The target was the thiosulphate:quinone oxidoreductase small subunit DoxA domain-containing protein from Sulfobacillus.

Target sequence: MQVQREVRQPAKAAVLKKQSIGMLIVAMFLTLWAYQFEHHGLWGKLVNYNKAPKLVLTGTTVSPHTLNLAVYRPNGPDTYGNFVVEVTVQGTTESTPAEVWGPKQLAAVNPSAIHNKYFFQKVSEGPWGFVVPLSAQATIQLPLSPAAQAKLQGQSQAVVTVEDVSGLKWQTTVPVK

Starting minibinder sequence: SPFDPADKRRMFELIQRMQEAGDDPDLDDVLELIRLMRRNGVSHQLLQKTYQVMNQGSLEEKMAFLEFLREFVRSQ

The two are predicted to dock like this:
């Protein structure tokens, strides 16, 4: 007569507990990864924390009615978009800008005037200006007021200045056509 | 180095005004706060984050972030 002890599966219970812990770790990792992708995460701090963003304005043109602002962001932290809050255009012989676009004027840009090169890394507008994420490249068509058109008439060159919310500035000098 | 005491007082005033504004903060207050923080050596990351939250954050995100900023400024 043998009493067969029903072996409860403590290894099965331990395996289920380990699987549950593993799923929690994976869920935490995915959550942290998603946070880093959307909101200034830990990985961004490790890789790019001290790099200042750079904007390249090559390809910017001034036409009679429009500033065609070219922007390209090749570097800087991937933990935030670079918010542009001011654009100015000024004839090289003038002491004051012909046009100043502040945050609200930049936010009022027609979305169809923003011509992005890439599908995923896009310059986009918000309530207070536009944002340039890492690797984004675009041309933004900014209409010149009649007063700005008149001030730029007779100028051979203009200086275009872009300022971000953190106070960094970029300039390019372009012919007026 | 520690923040300028006059700048700290103004920062607290602006944070208070932004908390009272709720989901519709005044852009000029946000820009003044960012200028003060920049003048006192705050990182580009925190300056951009402040603008992002006030520009695009939910009411709860704004209020939580403003409490964080209040404590951050106090500790400086």
């Amino acid at each position: 007569m043998q009493v067969q002890r029903e072996v409860r599966q403590p290894a099965k219970a331990a395996v289920l507990k380990k699987q549950s812990i593993g799923m929690l770790i994976v869920a935490m990792f995915l959550t942290l990864w998603a946070y880093q992708f959307e909101h200034h995460g830990l990985w961004g701090k490790l890789v790019n924390y001290n790099k200042a963003p750079k904007l390249v304005l090559t390809g910017t043109t001034v036409s009679p009615h429009t500033l065609n602002l070219a922007v390209y962001r090749p570097n800087g932290p991937d933990t935030y978009g670079n918010f542009v809050v001011e654009v100015t255009v000024q004839g090289t012989t003038e002491s004051t800008p012909a046009e100043v676009w502040g945050p609200k004027q930049l936010a009022a840009v027609n979305p169809s005037a923003i011509h992005n090169k890439y599908f995923f890394q896009k310059v986009s507008e918000g309530p207070w200006g536009f944002v340039v994420p890492l690797s984004a490249q675009a041309t933004i068509q900014l209409p010149l007021s009649p007063a700005a058109q008149a001030k730029l008439q007779g100028q051979s060159q203009a200086v275009v200045t872009v300022e971000d919310v953190s106070g960094l500035k970029w300039q390019t000098t372009v012919p007026v056509k | 180095s520690p923040f300028d005491p006059a700048d700290k007082r103004r920062m607290f005033e602006l944070i208070q005004r932004m908390q009272e504004a709720g989901d519709d903060p005044d852009l000029d207050d946000v820009l003044e706060l960012i200028r003060l923080m920049r003048r006192n050596g705050v990182s580009h990351q925190l300056l951009q984050k402040t603008y992002q939250v006030m520009n695009q954050g939910s009411l709860e995100e704004k209020m939580a972030f403003l409490e964080f900023l209040r404590e951050f400024v106090r500790s400086q």

All structures and binding outcomes described here were predicted by computation, and none was measured in an experiment.

## Mutant 1: S43T, Y51D, N55D

In the starting binder, Tyr51 on helix 3 lay against target Phe83, Val85, Trp128 and Val165 and hydrogen-bonded to the Trp128 backbone. Binder Asn55 touched target Pro127 and Trp128, while the binder's loop residue Ser43 had no lasting contact.

Predicted affinity fell sharply, and the starting sequence remained the working design. The mutant could not be placed reliably, probably because two short, charged side chains were poorly suited to a largely nonpolar patch.

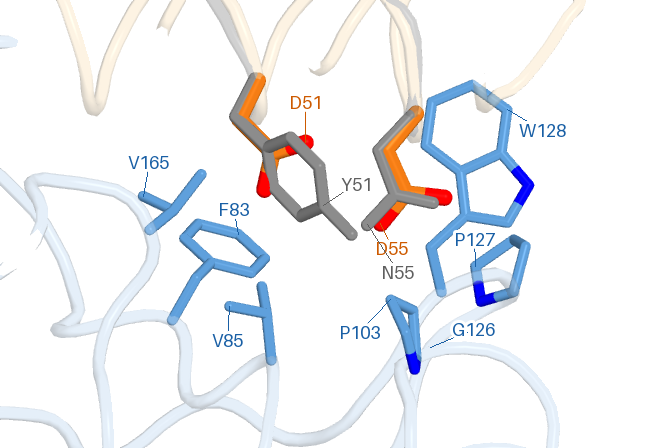
Y51D and N55D overlaid on the earlier pose near target Phe83, Pro127 and Trp128, with old side chains gray, new ones orange and target residues blue. In every panel, a dashed line is a polar contact in that particular model; a bond that most other predictions lack is treated as absent in the text.

## Mutant 2: M54K, Q56K

Lysines replaced two residues of binder helix 3: Met54, which touched target Trp128, and Gln56, which touched target Phe83. The pair was predicted to impair binding and was dropped. No dependable pose emerged, though placing charges beside these rings may have cost more in lost hydration than it returned.

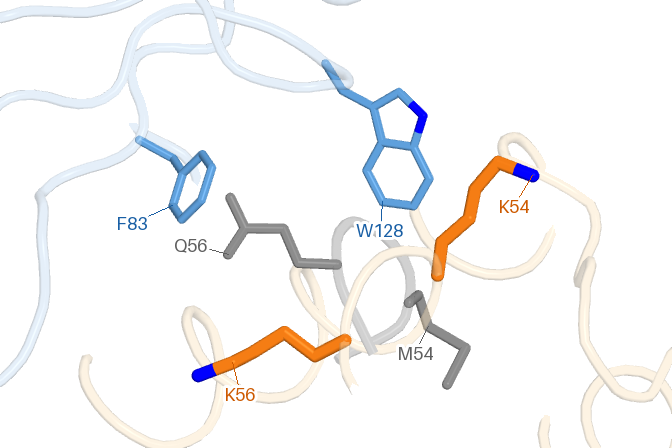
M54K and Q56K with target Phe83 and Trp128.

## Mutant 3: I34T, N55K

Ile34 on binder helix 2 rested on target Val165, and binder Asn55 met target Pro127 and Trp128. The predicted effect was strongly negative, so neither mutation was kept. The binding geometry was uncertain. Threonine may have weakened a hydrophobic contact, or lysine may have fitted poorly beside the tryptophan.

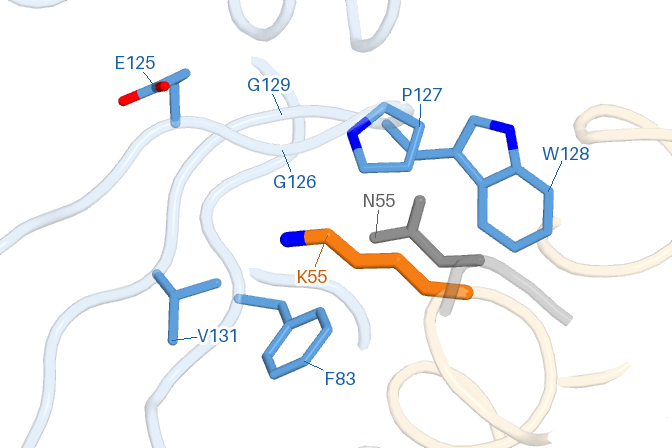
N55K with target Phe83 and the target stretch from Glu125 to Gly129.

## Mutant 4: P25E, Y51E

Glutamates replaced binder Pro25, a loop residue that grazed target Trp128, and binder Tyr51, which spanned the nonpolar patch. Predicted affinity dropped steeply, leaving the working design unchanged. No trustworthy complex was obtained, but as in mutant 1, exchanging the tyrosine ring for an acid was a likely cause.

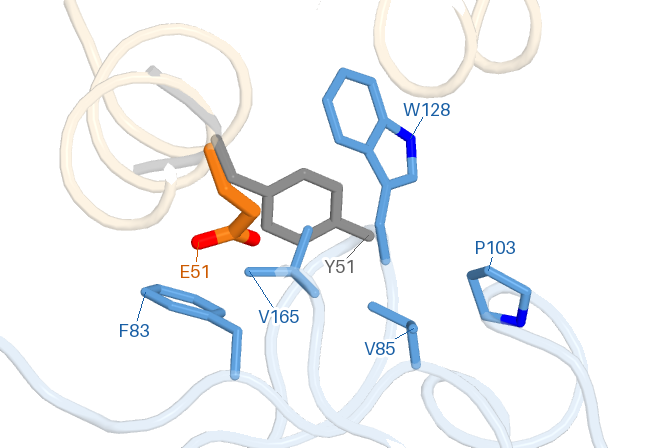
Y51E overlaid on the earlier pose among target Phe83, Val85, Trp128 and Val165.

## Mutant 5: Y51I, N55T

Binder Tyr51 and Asn55, both in contact with target Trp128, received uncharged, branched replacements. These were predicted to impair binding and were set aside. The pose was unresolved. The loss was milder than with acids at position 51, suggesting that a nonpolar side chain might partly substitute for the ring, although the accompanying mutations differed.

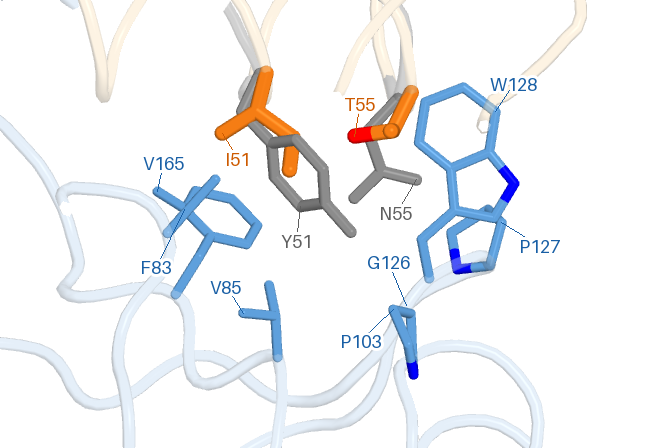
Y51I and N55T on the earlier pose, with target Phe83, Pro127 and Trp128.

## Mutant 6: M54Y, N55H

Rings were introduced at binder Met54 and Asn55, neighbours that leaned on target Trp128. Predicted affinity fell, and the working design stood. With no reliable placement to inspect, crowding around the tryptophan was only a plausible explanation.

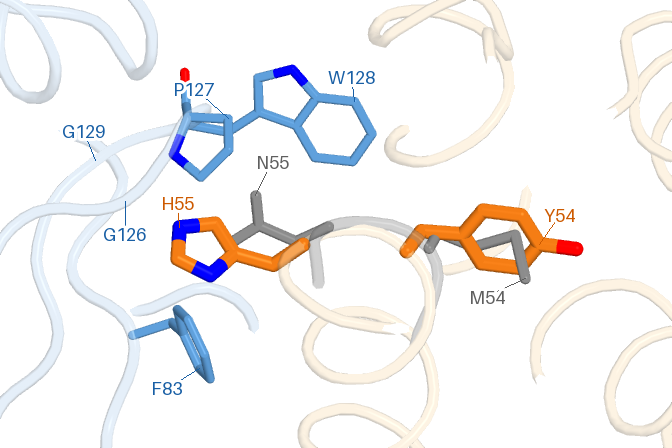
M54Y and N55H on the earlier pose beside target Pro127 and Trp128.

## Mutant 7: I34W, K49L

Binder Ile34 contacted target Val165, whereas Lys49 on binder helix 3 had no regular target partner. The mutations were predicted to impair binding severely and were discarded. No clear pose was found. Together with mutant 3, this hinted that position 34 needed a medium-sized hydrophobic residue, though neither mutant changed it alone.

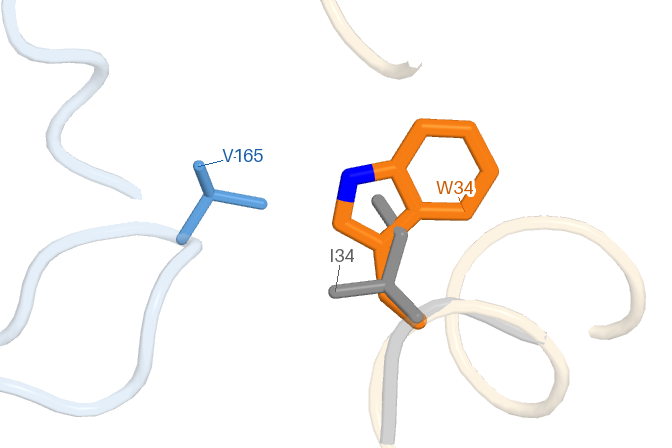
I34W superimposed on the earlier pose next to target Val165.

## Mutant 8: Q45K, K49M

This mutant altered Gln45, which lay against target Tyr80 from binder helix 3, along with the binder's unengaged Lys49. The predicted effect was negative, and both mutations were dropped. The complex was poorly defined, but lysine may have been a worse partner for Tyr80 or been repelled by nearby target Lys45.

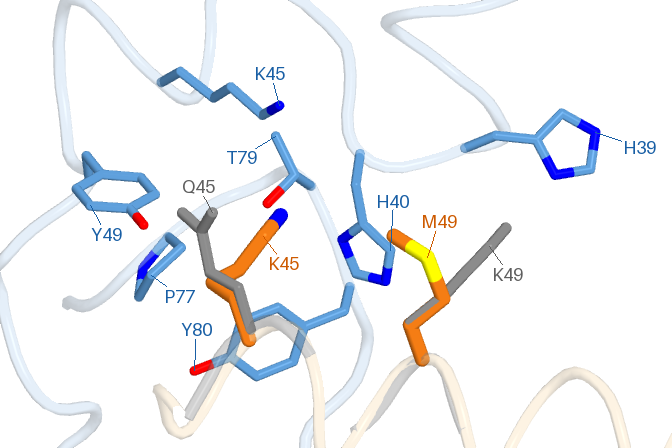
Q45K and K49M on the earlier pose near target Lys45, Thr79 and Tyr80.

## Mutant 9: P25F, R38D

Arg38 on binder helix 2 touched target Ser166 and Gly167 and hydrogen-bonded to the Ser166 backbone, while binder Pro25 only brushed target Trp128. Predicted affinity declined, so the working design was retained. The mutant's position was uncertain. Aspartate, being short and unable to donate a side-chain hydrogen bond, probably could not replace arginine's link.

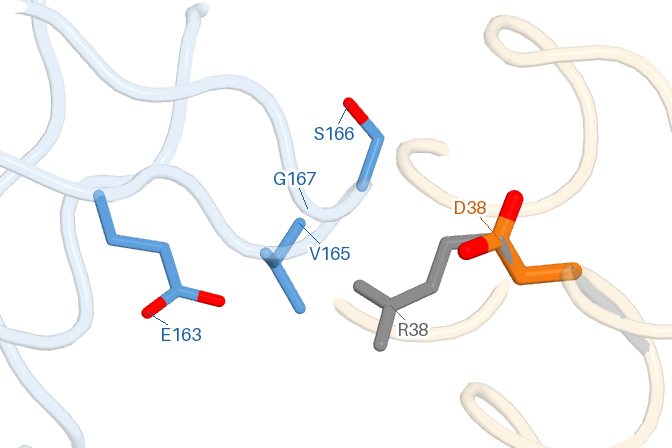
R38D overlaid on the earlier pose with target Glu163, Ser166 and Gly167.

## Mutant 10: L31V, R38Q, K49T

Leu31 on binder helix 2 lightly touched target Pro103 and Val165, binder Arg38 bonded to target Ser166, and binder Lys49 had no stable contact. Predicted affinity was essentially unchanged, and the mutations were not adopted.

Binder Val31 and Thr49 made no lasting contacts, and Gln38 only grazed target Ser166. The binder shifted, so that its Gln48 left target Val165 while its Arg35 gained a salt bridge to target Glu163 and hydrogen bonds to the backbones of target Asp164 and Val165. These gains may have offset the loss of Arg38.

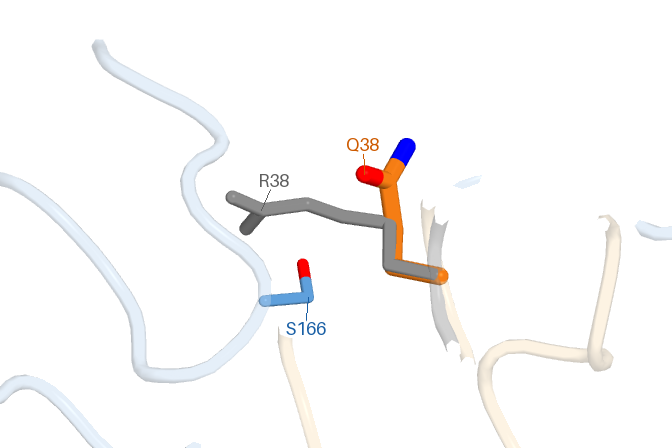
R38Q beside target Ser166, with the old binder superimposed on the new pose.

## Mutant 11: L47D, Q48R, K49L

On binder helix 3, Leu47 touched target Ser166 and Lys49 had no steady partner. Between them, Gln48 contacted target Tyr80 and Val165 and hydrogen-bonded to target Asn82 and the Phe83 backbone.

The predicted effect was large and negative, and the mutant was rejected. It had no convincing pose. Arginine may have disrupted glutamine's hydrogen bonds, and aspartate may have put a charge where water was scarce.

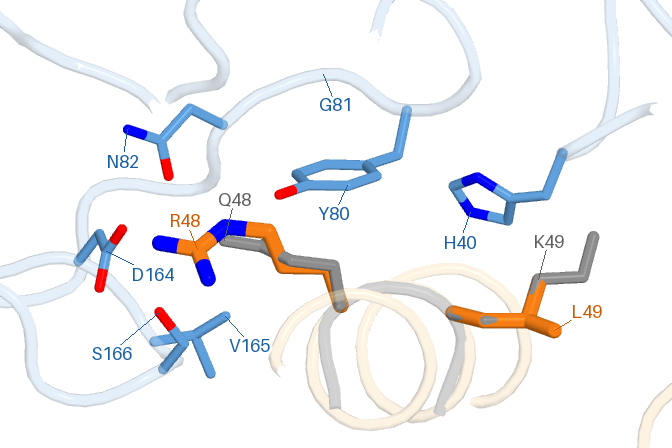
Q48R and K49L on the earlier pose near target Tyr80, Asn82 and Val165.

## Mutant 12: L31A, Q45Y

Binder Leu31 skimmed target Pro103 and Val165, and binder Gln45 rested on target Tyr80. Changing both was predicted to impair binding, so neither change was kept. The pose was too uncertain to show whether the smaller residue at 31 or the bulkier one at 45 was responsible.

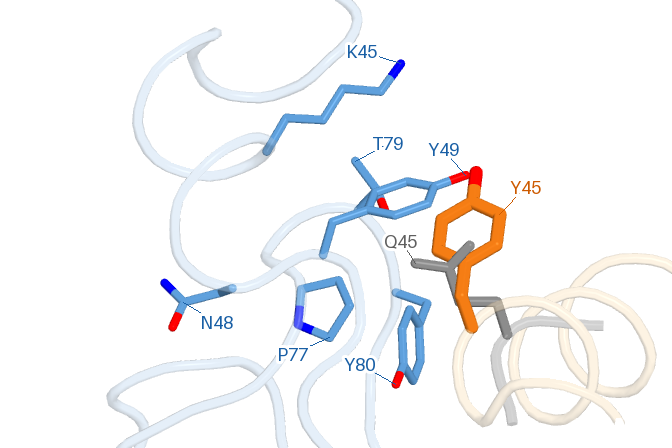
Q45Y with target Pro77, Thr79 and Tyr80.

## Mutant 13: P25V, R38H, Q45F

The binder residues replaced were Pro25, at the edge of target Trp128, Arg38, bonded to target Ser166, and Gln45, against target Tyr80. Predicted affinity fell, and the starting sequence continued as the working design. No firm placement emerged. Histidine may have lacked arginine's reach, or a ring may have fitted poorly at 45.

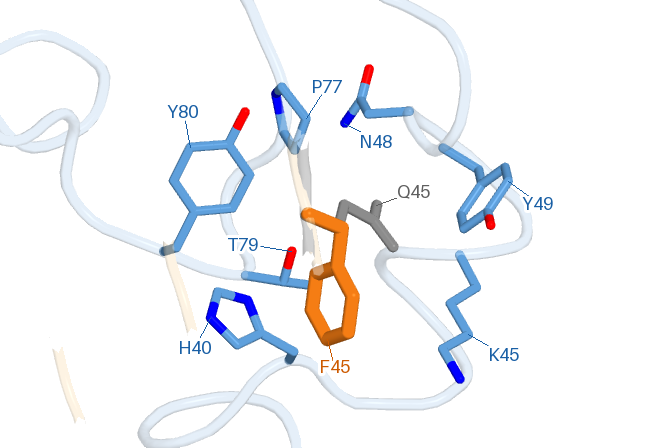
Q45F overlaid on the earlier pose near target Pro77, Thr79 and Tyr80.

## Mutant 14: L46F, K49R, Q56F

Of these three residues on binder helix 3, only Gln56 had a steady contact, with target Phe83. Predicted affinity rose sharply, and this mutant became the working design.

Binder Phe56 lay against target Phe83, Glu125 and Gly126, and binder Arg49 hydrogen-bonded to the backbone of target Thr79. Binder His44 also gained a hydrogen bond to target Ser166, while binder Phe46 made no lasting contact. Broader aromatic packing at 56 was a plausible source of the gain, but its share could not be separated from the other changes.

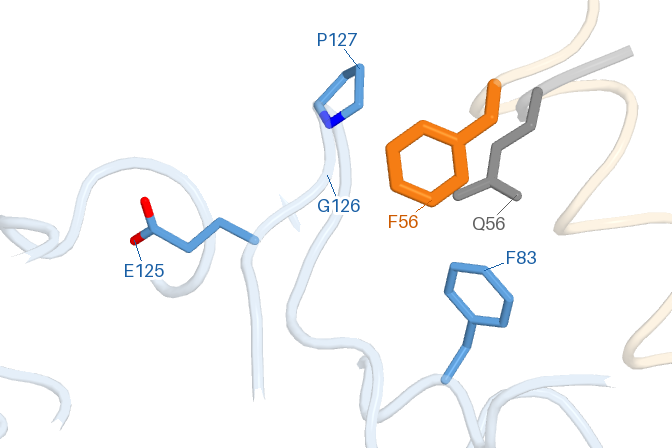
Q56F with target Phe83, Glu125, Gly126 and Pro127.

## Mutant 15: H44N, Q52E

On helix 3 of the new working design, His44 hydrogen-bonded to target Ser166 and touched both it and target Leu168. Binder Gln52 lay on target Phe83. The mutations were predicted to improve binding and were carried forward.

Binder Asn44 contacted target Tyr80 and Ser166, bonding to the latter through its own backbone, and binder Glu52 kept the contact with target Phe83. The smaller asparagine may have fitted better between the target's loops. The contacts revealed no role for the added charge.

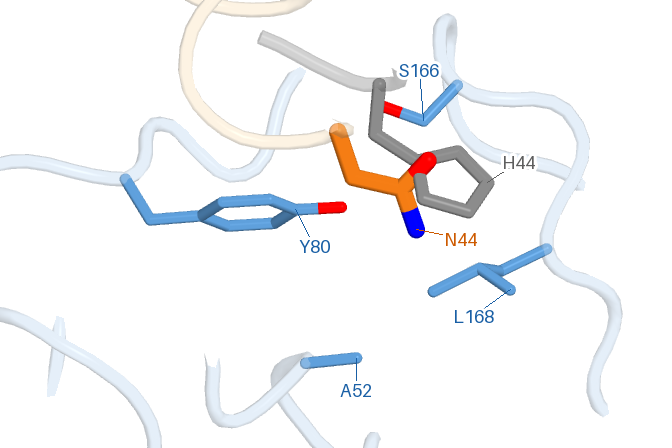
H44N with target Tyr80, Ser166 and Leu168.

## Mutant 16: V30E, L31I

On binder helix 2, Val30 sat against target Trp128, and Leu31 made glancing contact with target Pro103 and Val165. The predicted effect was strongly negative, so mutant 15 remained the working design.

The pose shifted, and binder Glu30 had no steady contact. Binder Ile31 reached target Val85, but binder Phe56 lost target Gly126. Replacing part of the tryptophan's nonpolar cover with a charge was the likelier cause, although L31I could have contributed.

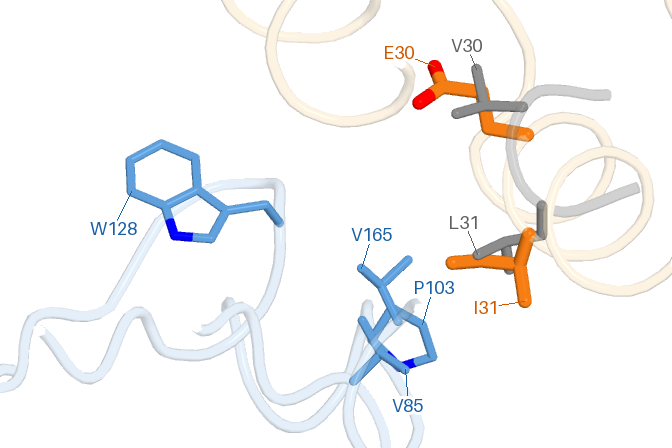
V30E and L31I with target Val85, Pro103, Trp128 and Val165.

## Mutant 17: T50I, M54A

Thr50 on binder helix 3 had no persistent target contact, and binder Met54 by now only brushed target Trp128. Predicted affinity rose, and both mutations joined the working design.

Binder Ala54 settled against target Trp128, while binder Ile50 remained unengaged. A small side chain at 54 may have allowed a closer fit, consistent with the losses in mutants carrying lysine or tyrosine there. An indirect contribution from Ile50 was also possible.

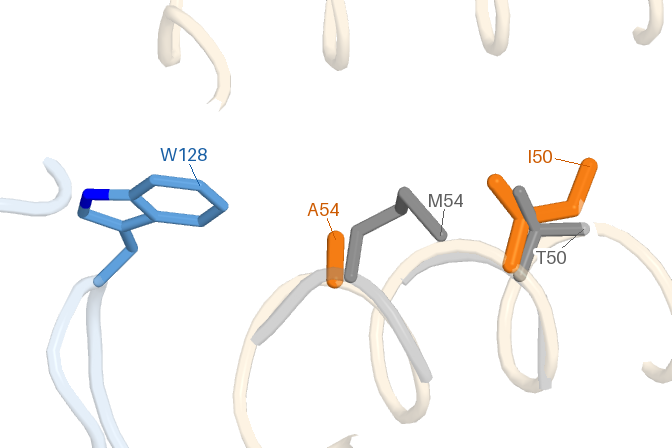
T50I and M54A with target Trp128.

## The final design

Mutant 17 was the best design overall, with a confidently modelled interface and predicted binding far better than at the start. It carried H44N, L46F, K49R, T50I, Q52E, M54A and Q56F.

Final sequence: SPFDPADKRRMFELIQRMQEAGDDPDLDDVLELIRLMRRNGVSNQFLQRIYEVANFGSLEEKMAFLEFLREFVRSQ

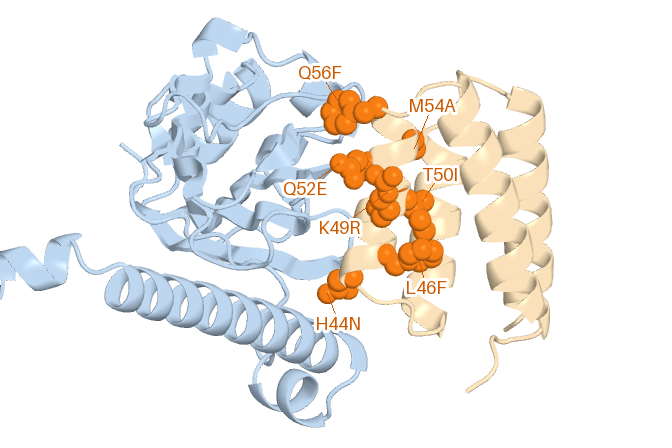
The whole final complex, with the target pale blue, the binder pale orange and side chains that differ from the start as orange spheres.

## What the predictions favored

The predictions favored nonpolar cover over target Phe83, Val85, Trp128 and Val165. Binder Tyr51 spanned all four, supported by binder Leu27, Val30 and a small Ala54 around the tryptophan, and by binder Ile34 on target Val165. An aromatic residue at binder position 56, against target Phe83 and Gly126, was part of the largest predicted gain.

Around this patch, the favored design used polar side chains to hold the target's backbone: binder Arg38 bonded to target Ser166, binder Asn55 to target Trp128, and binder Gln48 to target Phe83, as well as to the side chain of target Asn82. Neutral amides at binder positions 44 and 45 met target Tyr80, and binder Leu47 covered target Ser166. The hydrogen bonds seen earlier from binder Arg49 and Asn44 were absent from the final model, making them less dependable features.

The predictions disfavored mutants with acids at binder positions 30, 38, 47 or 51, replacements for Ile34, Gln48 or Asn55, and lysine or aromatic rings at 45 or 54. Every mutant combined several mutations, so each of these single-position preferences remained an inference.